User: The target is a TnsA endonuclease C-terminal domain-containing protein from Bacillales, possibly just one domain of it, and the binder is a nanobody.

Target: MGAHAFQNINPQQIEDLVFSLLQRLLEKDESIREIANSFDKDTHMPLGSGITLFYHLLACKIIQIDMSIPLDIEQCVQIQSVNEDKLKQVKYG

Starting nanobody: QLQLVESGGGLVQAGGSMRLSCAASRNLNVWHVGWHRQAPGKQRELVAKIEGDSTYYADSVKGRFTISRDNTKNTVYLQMNSLKVEDTAVYYCAARIPGREDPYWGQGTQVTVSS

Computed backbone of the complex, before any changes:
């Protein structure tokens, strides 16, 4: 259901959404949930789109976090690395 | 919003040294960071940058300037040695999110090298 939110979005729009979410994750001192919820509201995406995209970026290893700390979306997260080659090639769908 | 504040500029004699600091409002661990400068009547130019594990220096400063960062202090440095009158400029700290072209800028700090 959440992944389907991106099926009808062209590749350029997907790229813009990825960079928007990444920018928010790197700039804001907020929990993952707070960032994702404001992302959904600001980009007019269905509820859950931001958190789905966040998990996708992790699963594809476009971003990496400290895996020794259990992931809790009610907490802030520090991004440990960004794979720029994968980021440039992001496609969804 | 990310905030960047430069310090450490001032007046120095040719041949001297100076260290600039750029304090960031948050951790810059994965950010691309750098220093630019703008001399009177000239366009702003890149001086040095760090992108991941790579560093770059403009030819005019190679061997004299060193960029570094301390992520525990959210600070980027520019160590400037063997200063020349031609290094006189306003120096700006820049930070850019990977994959984006437009950096955040500090206010700038004046460096004046007298002969």
């Amino acid at each position: 259901m959440g992944a389907h939110a991106f099926q009808n979005i062209n590749p350029q729009q997907i790229e813009d959404l990825v960079f928007s979410l990444l920018q928010r994750l790197l700039e804001k001192d907020e929990s993952i949930r707070e960032i994702a919820n404001s992302f959904d509201k600001d980009t007019h995406m269905p509820l859950g789109s931001g958190i789905t995209l966040f998990y996708h970026l992790l699963a594809c290893k476009i971003i990496q976090i400290d895996m020794s700390i259990p992931l809790d979306i009610e907490q802030c997260v520090q991004i440990q690395s960004v794979n720029e080659d994968k980021l440039k090639q992001v496609k969804y769908g | 919003q990310l905030q960047l504040v430069e310090s450490g500029g001032g007046l120095v004699q040719a041949g001297g040294s100076m260290r600039l600091s750029c304090a960031a409002s948050r951790n810059l661990n994965v950010w691309h960071v750098g220093w630019h400068r703008q001399a009177p009547g000239k366009q702003r130019e890149l001086v040095a940058k760090i992108e991941g594990d790579s560093t770059y220096y403009a030819d005019s400063v190679k061997g004299r300037f060193t960029i570094s960062r301390d992520n525990t202090k959210n600070t980027v440095y520019l160590q400037m040695n063997s200063l020349k009158v031609e290094d006189t400029a306003v120096y700006y700290c820049a930070a850019r999110i990977p994959g984006r072209e437009d950096p955040y800028w500090g206010q700038g700090t004046q460096v004046t090298v007298s002969s």

How does this design sit?

Advisor: All structures and outcomes here are computed predictions, not measurements. Numbering is sequential along each chain, with no antibody scheme.

In the nanobody's CDR1 loop, R26 and N29 hydrogen-bond to the target's backbone, V30 and W31 rest against target L26, and H32 hydrogen-bonds to target E84. In CDR3, I97 and R100 lie along the target helix carrying F19 and L22, P98 meets target V82 and E84, and Y104 hydrogen-bonds to target E27.

User: Is this binder improved by Y to R at position 104?

Advisor: It appears so, and this becomes the best design so far. Tyrosine's hydrogen bond to target E27 gives way to a salt bridge, suggesting that a positive charge suits this acidic spot. The binder's framework residue L2 also comes against target E27.

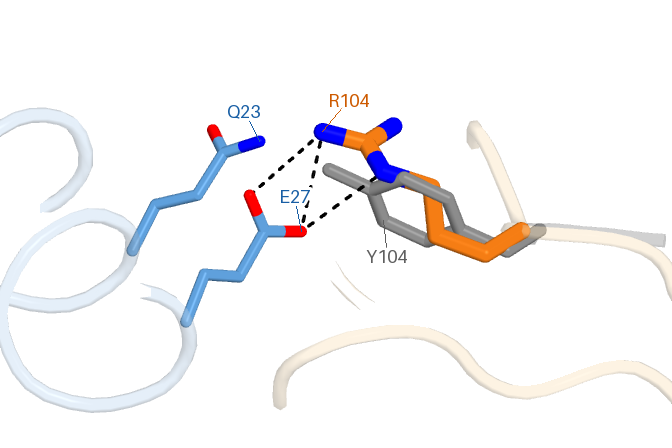
Y to R at position 104, with the old side chain gray, the new one orange, and target Q23 and E27 blue. The close-ups each come from a single predicted structure, whose polar contacts are dashed; a bond that most other predictions lack is treated as absent in the text.

User: What is the expected outcome of adding N to D at position 27?

Advisor: Binding is likely comparable, so the mutation is set aside. These similarly shaped CDR1 residues both touch target Q78, and the added charge seems to matter little.

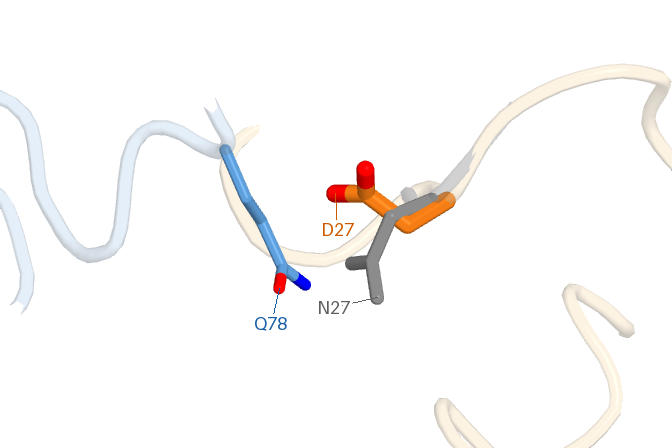
N to D at position 27, beside target Q78.

User: I only have budget for variants that improve binding. Does I to Y at position 97 qualify?

Advisor: It doesn't; predicted binding drops sharply. Isoleucine fits against target Q23 and L26, while the tyrosine variant cannot be placed reliably. Its ring may be too bulky beside this helix.

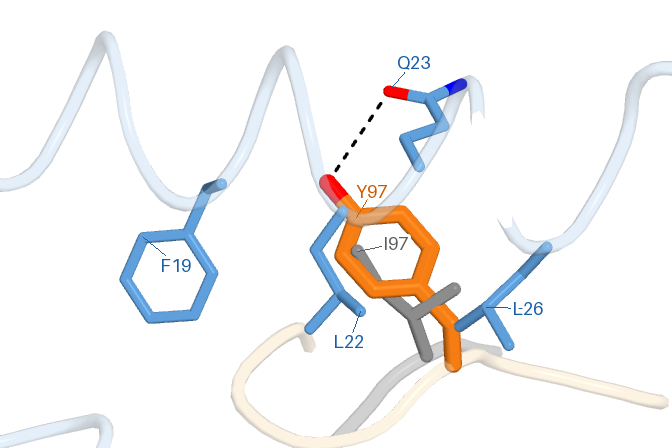
I to Y at position 97, with target F19, L22, Q23 and L26.

User: Would N to G at position 29 be a step backward?

Advisor: Yes, modelled binding worsens greatly. Asparagine hydrogen-bonds to the backbone of target I79 and Q80, and with glycine no dependable complex emerges. Removing the side chain may cost CDR1 both contact and stiffness.

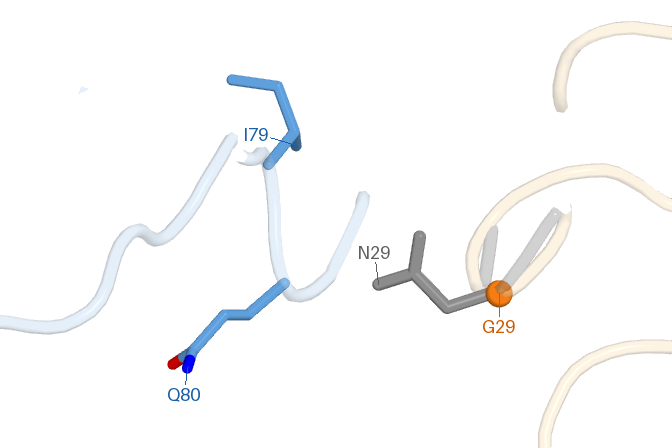
N to G at position 29, with target I79 and Q80.

User: Is the binder improved by N to D at position 27 together with N to I at position 29?

Advisor: It appears so, by a wide margin, and both carry forward. Binder D27 still touches target Q78, while I29 trades asparagine's hydrogen bonds for packing against target Q78 and Q80. Binder R26 gains backbone bonds to target L25 and V77, releasing that to E27. Since the aspartate alone changes little, isoleucine probably drives the gain, though the two may cooperate.

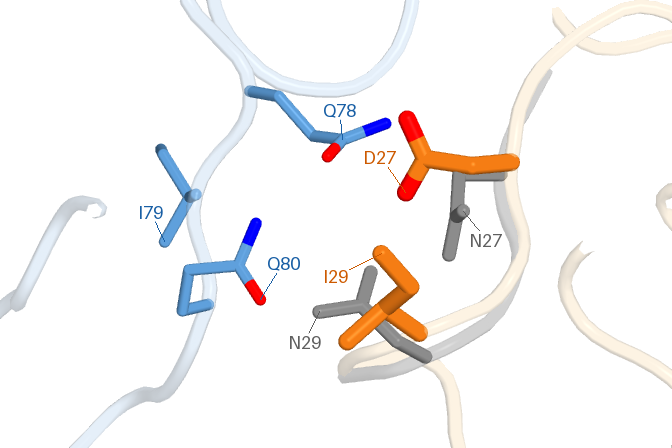
N to I at position 29 and N to D at position 27, with target Q78, I79 and Q80.

User: How should P to L at position 98 compare with the best design so far?

Advisor: Binding is likely much impaired. Proline sits against target E84, but the leucine variant's placement is uncertain. CDR3 may need proline's rigidity here.

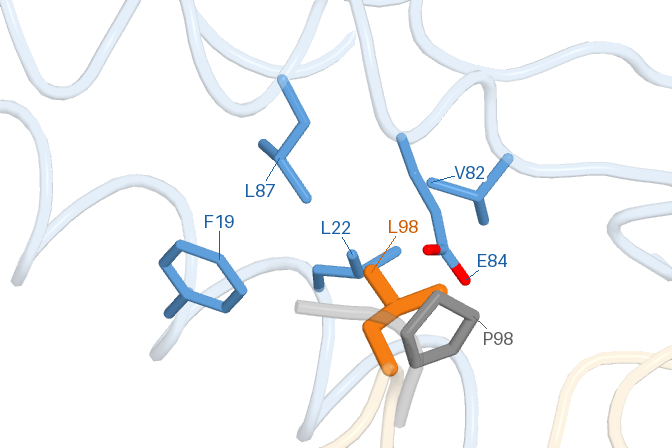
P to L at position 98, with target residues including V82 and E84.

User: Does R to Y at position 26 qualify for my budget?

Advisor: It doesn't; expected binding falls steeply. Arginine bonds to the backbone of target L25, K28 and V77, whereas tyrosine yields no trustworthy arrangement. It probably cannot match arginine's flexible reach and spread of hydrogen-bond donors.

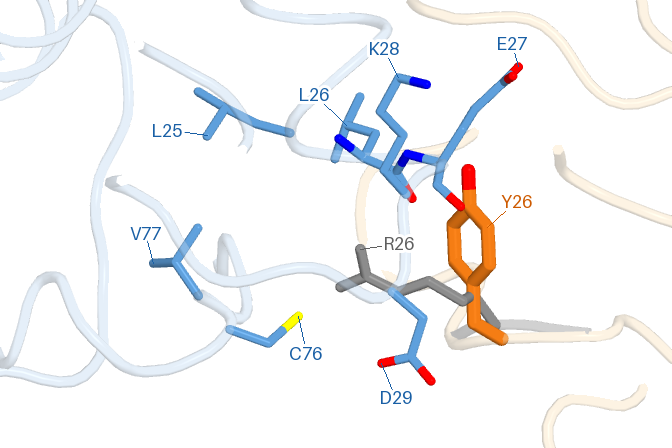
R to Y at position 26, laid onto the earlier design's pose, near target L25, K28 and V77.

User: Would I to M at position 29 be a step backward?

Advisor: Yes, predicted binding worsens. Methionine keeps contact with target Q80 but loses Q78. Branched isoleucine may fit this target loop better than a flexible, unbranched chain.

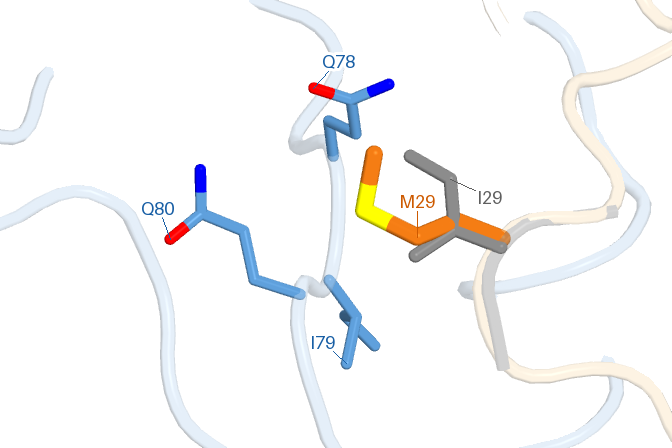
I to M at position 29, with target Q78, I79 and Q80.

User: Is the binder improved by W to F at position 31 plus R to Y at position 104?

Advisor: It appears not; computed binding is far weaker. Phenylalanine keeps tryptophan's contact with target L26 but loses E27. Tyrosine touches target E27 and hydrogen-bonds to Q23, giving up the salt bridge. Both mutations plausibly loosen the hold on target E27, but this step cannot separate their effects.

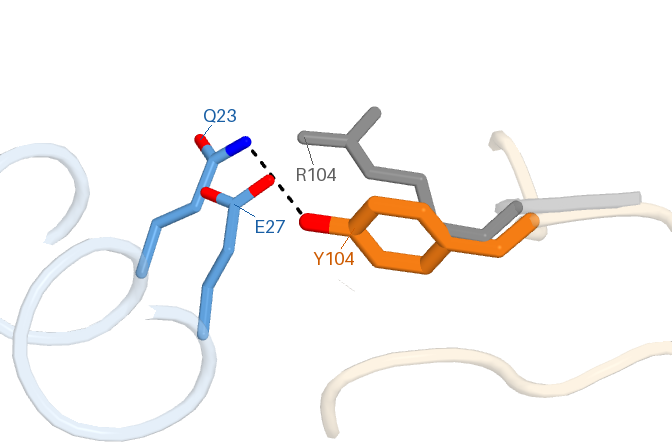
R to Y at position 104, with target Q23 and E27.

User: What is expected from W to H at position 31 with I to S at position 97?

Advisor: Binding is likely severely impaired. Histidine bonds to target L26's backbone but leaves E27. Serine bonds to target E27 but loses isoleucine's contacts with L22 and Q23, and binder R100 leaves target F19. The new hydrogen bonds apparently fail to compensate, though neither mutation can be blamed alone.

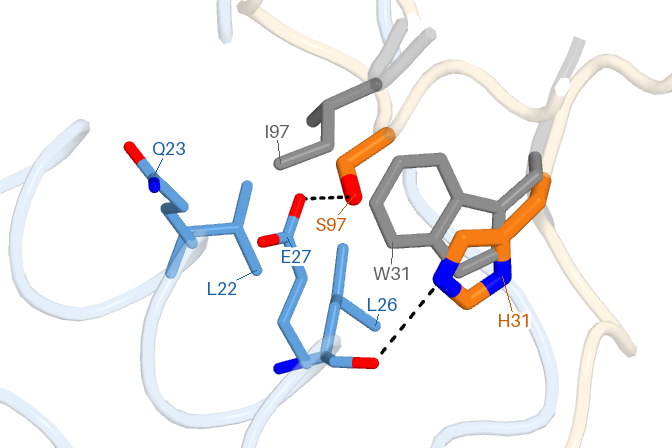
I to S at position 97 and W to H at position 31, with target L22, Q23, L26 and E27.

User: Does I to H at position 97 earn a place in my budget?

Advisor: It doesn't; predicted binding goes far down. Isoleucine lies against target L22, Q23 and L26, while histidine leaves the binding mode unresolved. As with tyrosine, an aromatic ring seems to fit poorly here.

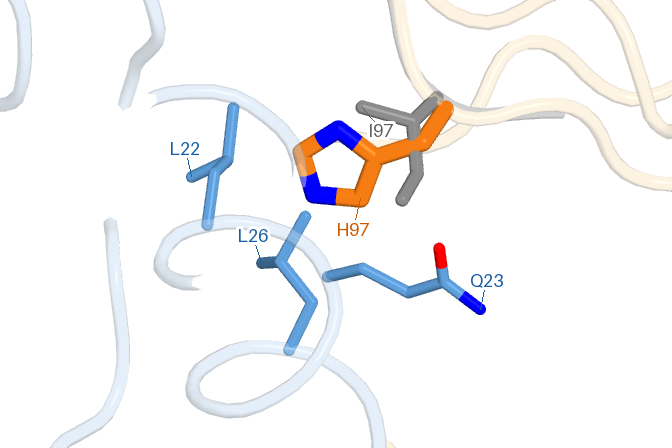
I to H at position 97, laid onto the earlier design's pose, with target L22, Q23 and L26.

User: Would W to Y at position 31 set the binder back?

Advisor: Yes, modelled binding is much worse. Tyrosine hydrogen-bonds to target E27 but lacks tryptophan's packing against L26 and E27. Binder R26 also shifts from the backbone of target L25, K28 and V77 to that of E27. Tryptophan's broad ring may both cover the helix and position CDR1.

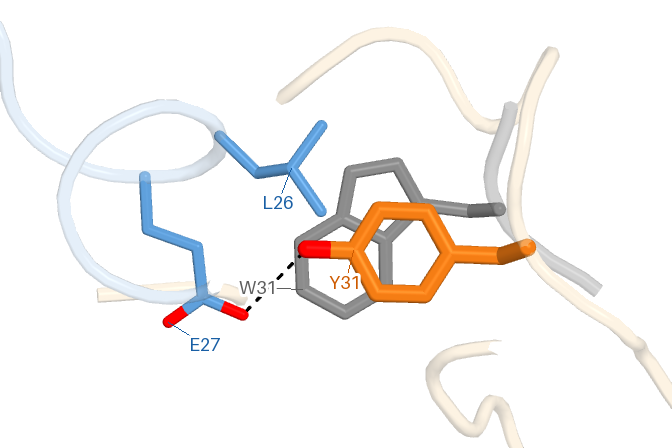
W to Y at position 31, with target L26 and E27.

User: Is the binder improved by V to P at position 30?

Advisor: It appears not; expected binding worsens. Proline retains valine's contacts with target L26, I79 and S81 but loses Q80 and V82. Binder H32 also loses its hydrogen bond to target E84, perhaps because proline bends CDR1.

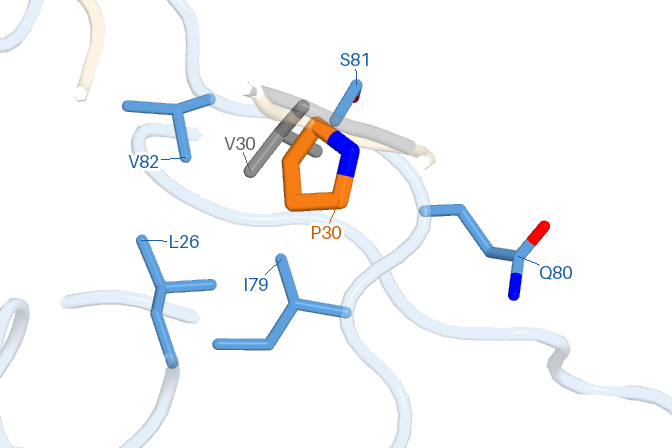
V to P at position 30, with target L26 and I79 through V82.

User: What is the expected outcome of P to K at position 98?

Advisor: Binding is likely far poorer. Proline rests against target E84, and although lysine could in principle pair with that acid, no convincing complex results. As with leucine, lost loop rigidity may be responsible.

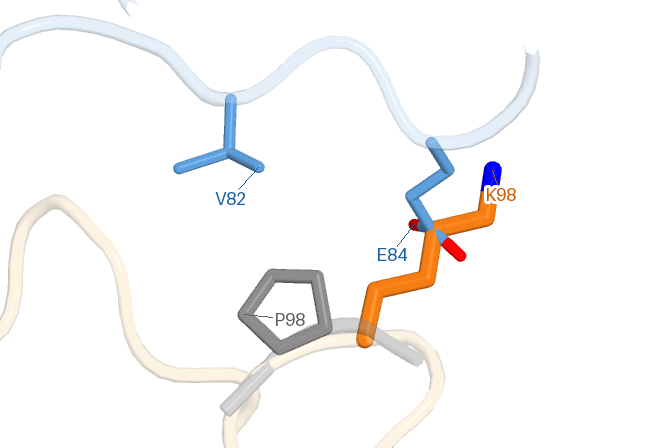
P to K at position 98, laid onto the earlier design's pose, with target V82 and E84.

User: Does I to P at position 97 qualify for my budget?

Advisor: It qualifies; predicted binding goes up, making this the best design so far. Proline only grazes target Q23, giving up isoleucine's packing along the helix. However, the backbone of binder G99 now hydrogen-bonds to target E84, and binder R100 forms a salt bridge with target D16. Proline may help by shaping CDR3 so that its neighbours reach their partners.

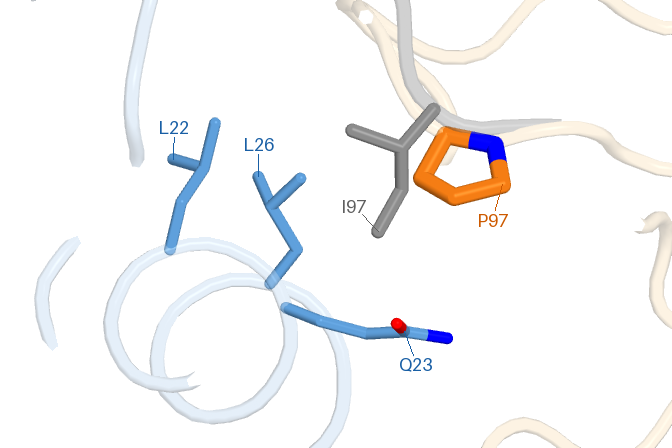
I to P at position 97, with target L22, Q23 and L26.

User: Would R to I at position 26 be a step backward?

Advisor: Yes, a large one in the predictions. Isoleucine touches target E27, but its side chain cannot make arginine's bonds to the target backbone. Binder D27 gains a hydrogen bond to target Q78, yet binder I29 loses target Q78 and Q80, suggesting that arginine anchors the surrounding loop.

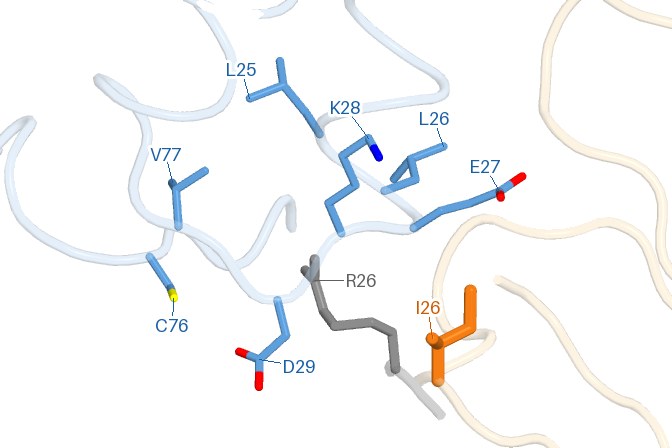
R to I at position 26, with target L25 through D29, C76 and V77.

User: Is the binder improved by P to A at position 97 with P to H at position 98?

Advisor: It appears not; computed binding worsens greatly. Beforehand, binder P97 skims target Q23 and P98 meets target L26, V82 and E84; afterwards, no reliable placement emerges. Losing both prolines may slacken CDR3, though their separate contributions are unknown.

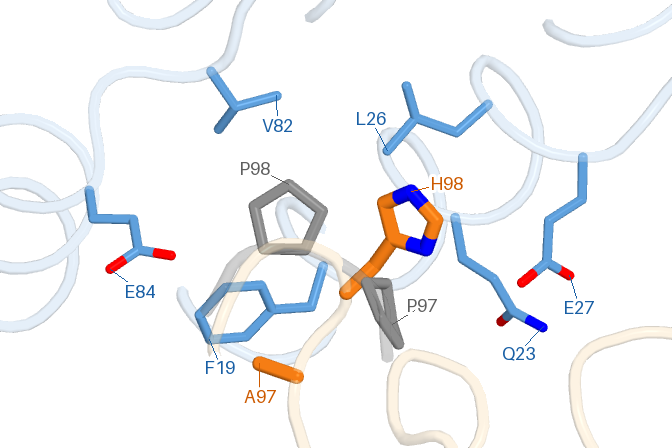
P to H at position 98 and P to A at position 97, near target Q23, L26, V82 and E84.

User: How should R to H at position 26 compare with the best design so far?

Advisor: Binding is likely much weaker. Histidine bonds to target E27's backbone in place of arginine's links to target L25, K28 and V77, and binder V30 loses target Q80. Histidine seems too short to bridge those stretches.

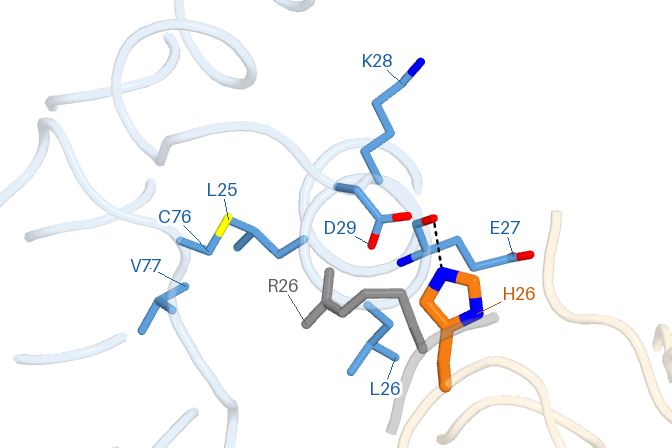
R to H at position 26, with target L25 through D29, C76 and V77.

User: Which design comes out best overall?

Advisor: The one combining N to D at position 27, N to I at position 29, I to P at position 97 and Y to R at position 104. It is predicted to bind far better than the start, with a confidently modelled interface.

Its sequence: QLQLVESGGGLVQAGGSMRLSCAASRDLIVWHVGWHRQAPGKQRELVAKIEGDSTYYADSVKGRFTISRDNTKNTVYLQMNSLKVEDTAVYYCAARPPGREDPRWGQGTQVTVSS

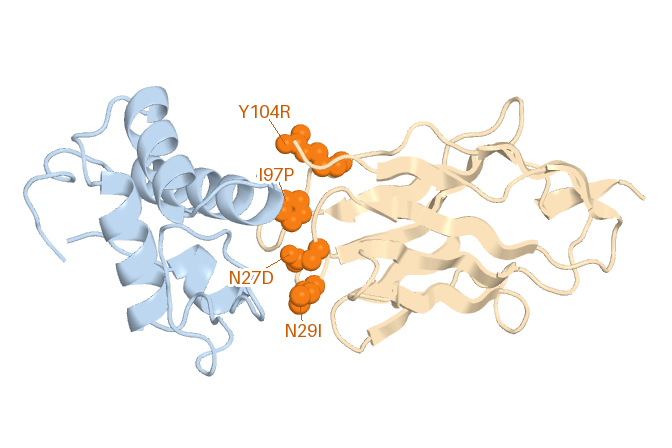
The whole final complex, with the target pale blue, the binder pale orange, and side chains that differ from the start as orange spheres.

User: What does this target want from a binder?

Advisor: In CDR1, the predictions favor arginine at 26 to bridge the target's backbone, isoleucine at 29 and valine at 30 against the target loop around Q80, and tryptophan at 31 over target L26 and E27. Binder H32 bonds to target E84, though it is never varied, and position 27 appears to accept asparagine or aspartate.

In CDR3, they favor prolines at 97 and 98, probably for loop shape, and arginine at 104 opposite target E27, with binder R100 reaching target D16.

They argue against replacing binder R26 or P98, shrinking W31, or placing glycine or methionine at 29, proline at 30, or an aromatic ring at 97. A new hydrogen bond is no assurance of better predicted binding when it comes at the cost of the CDR1 anchors.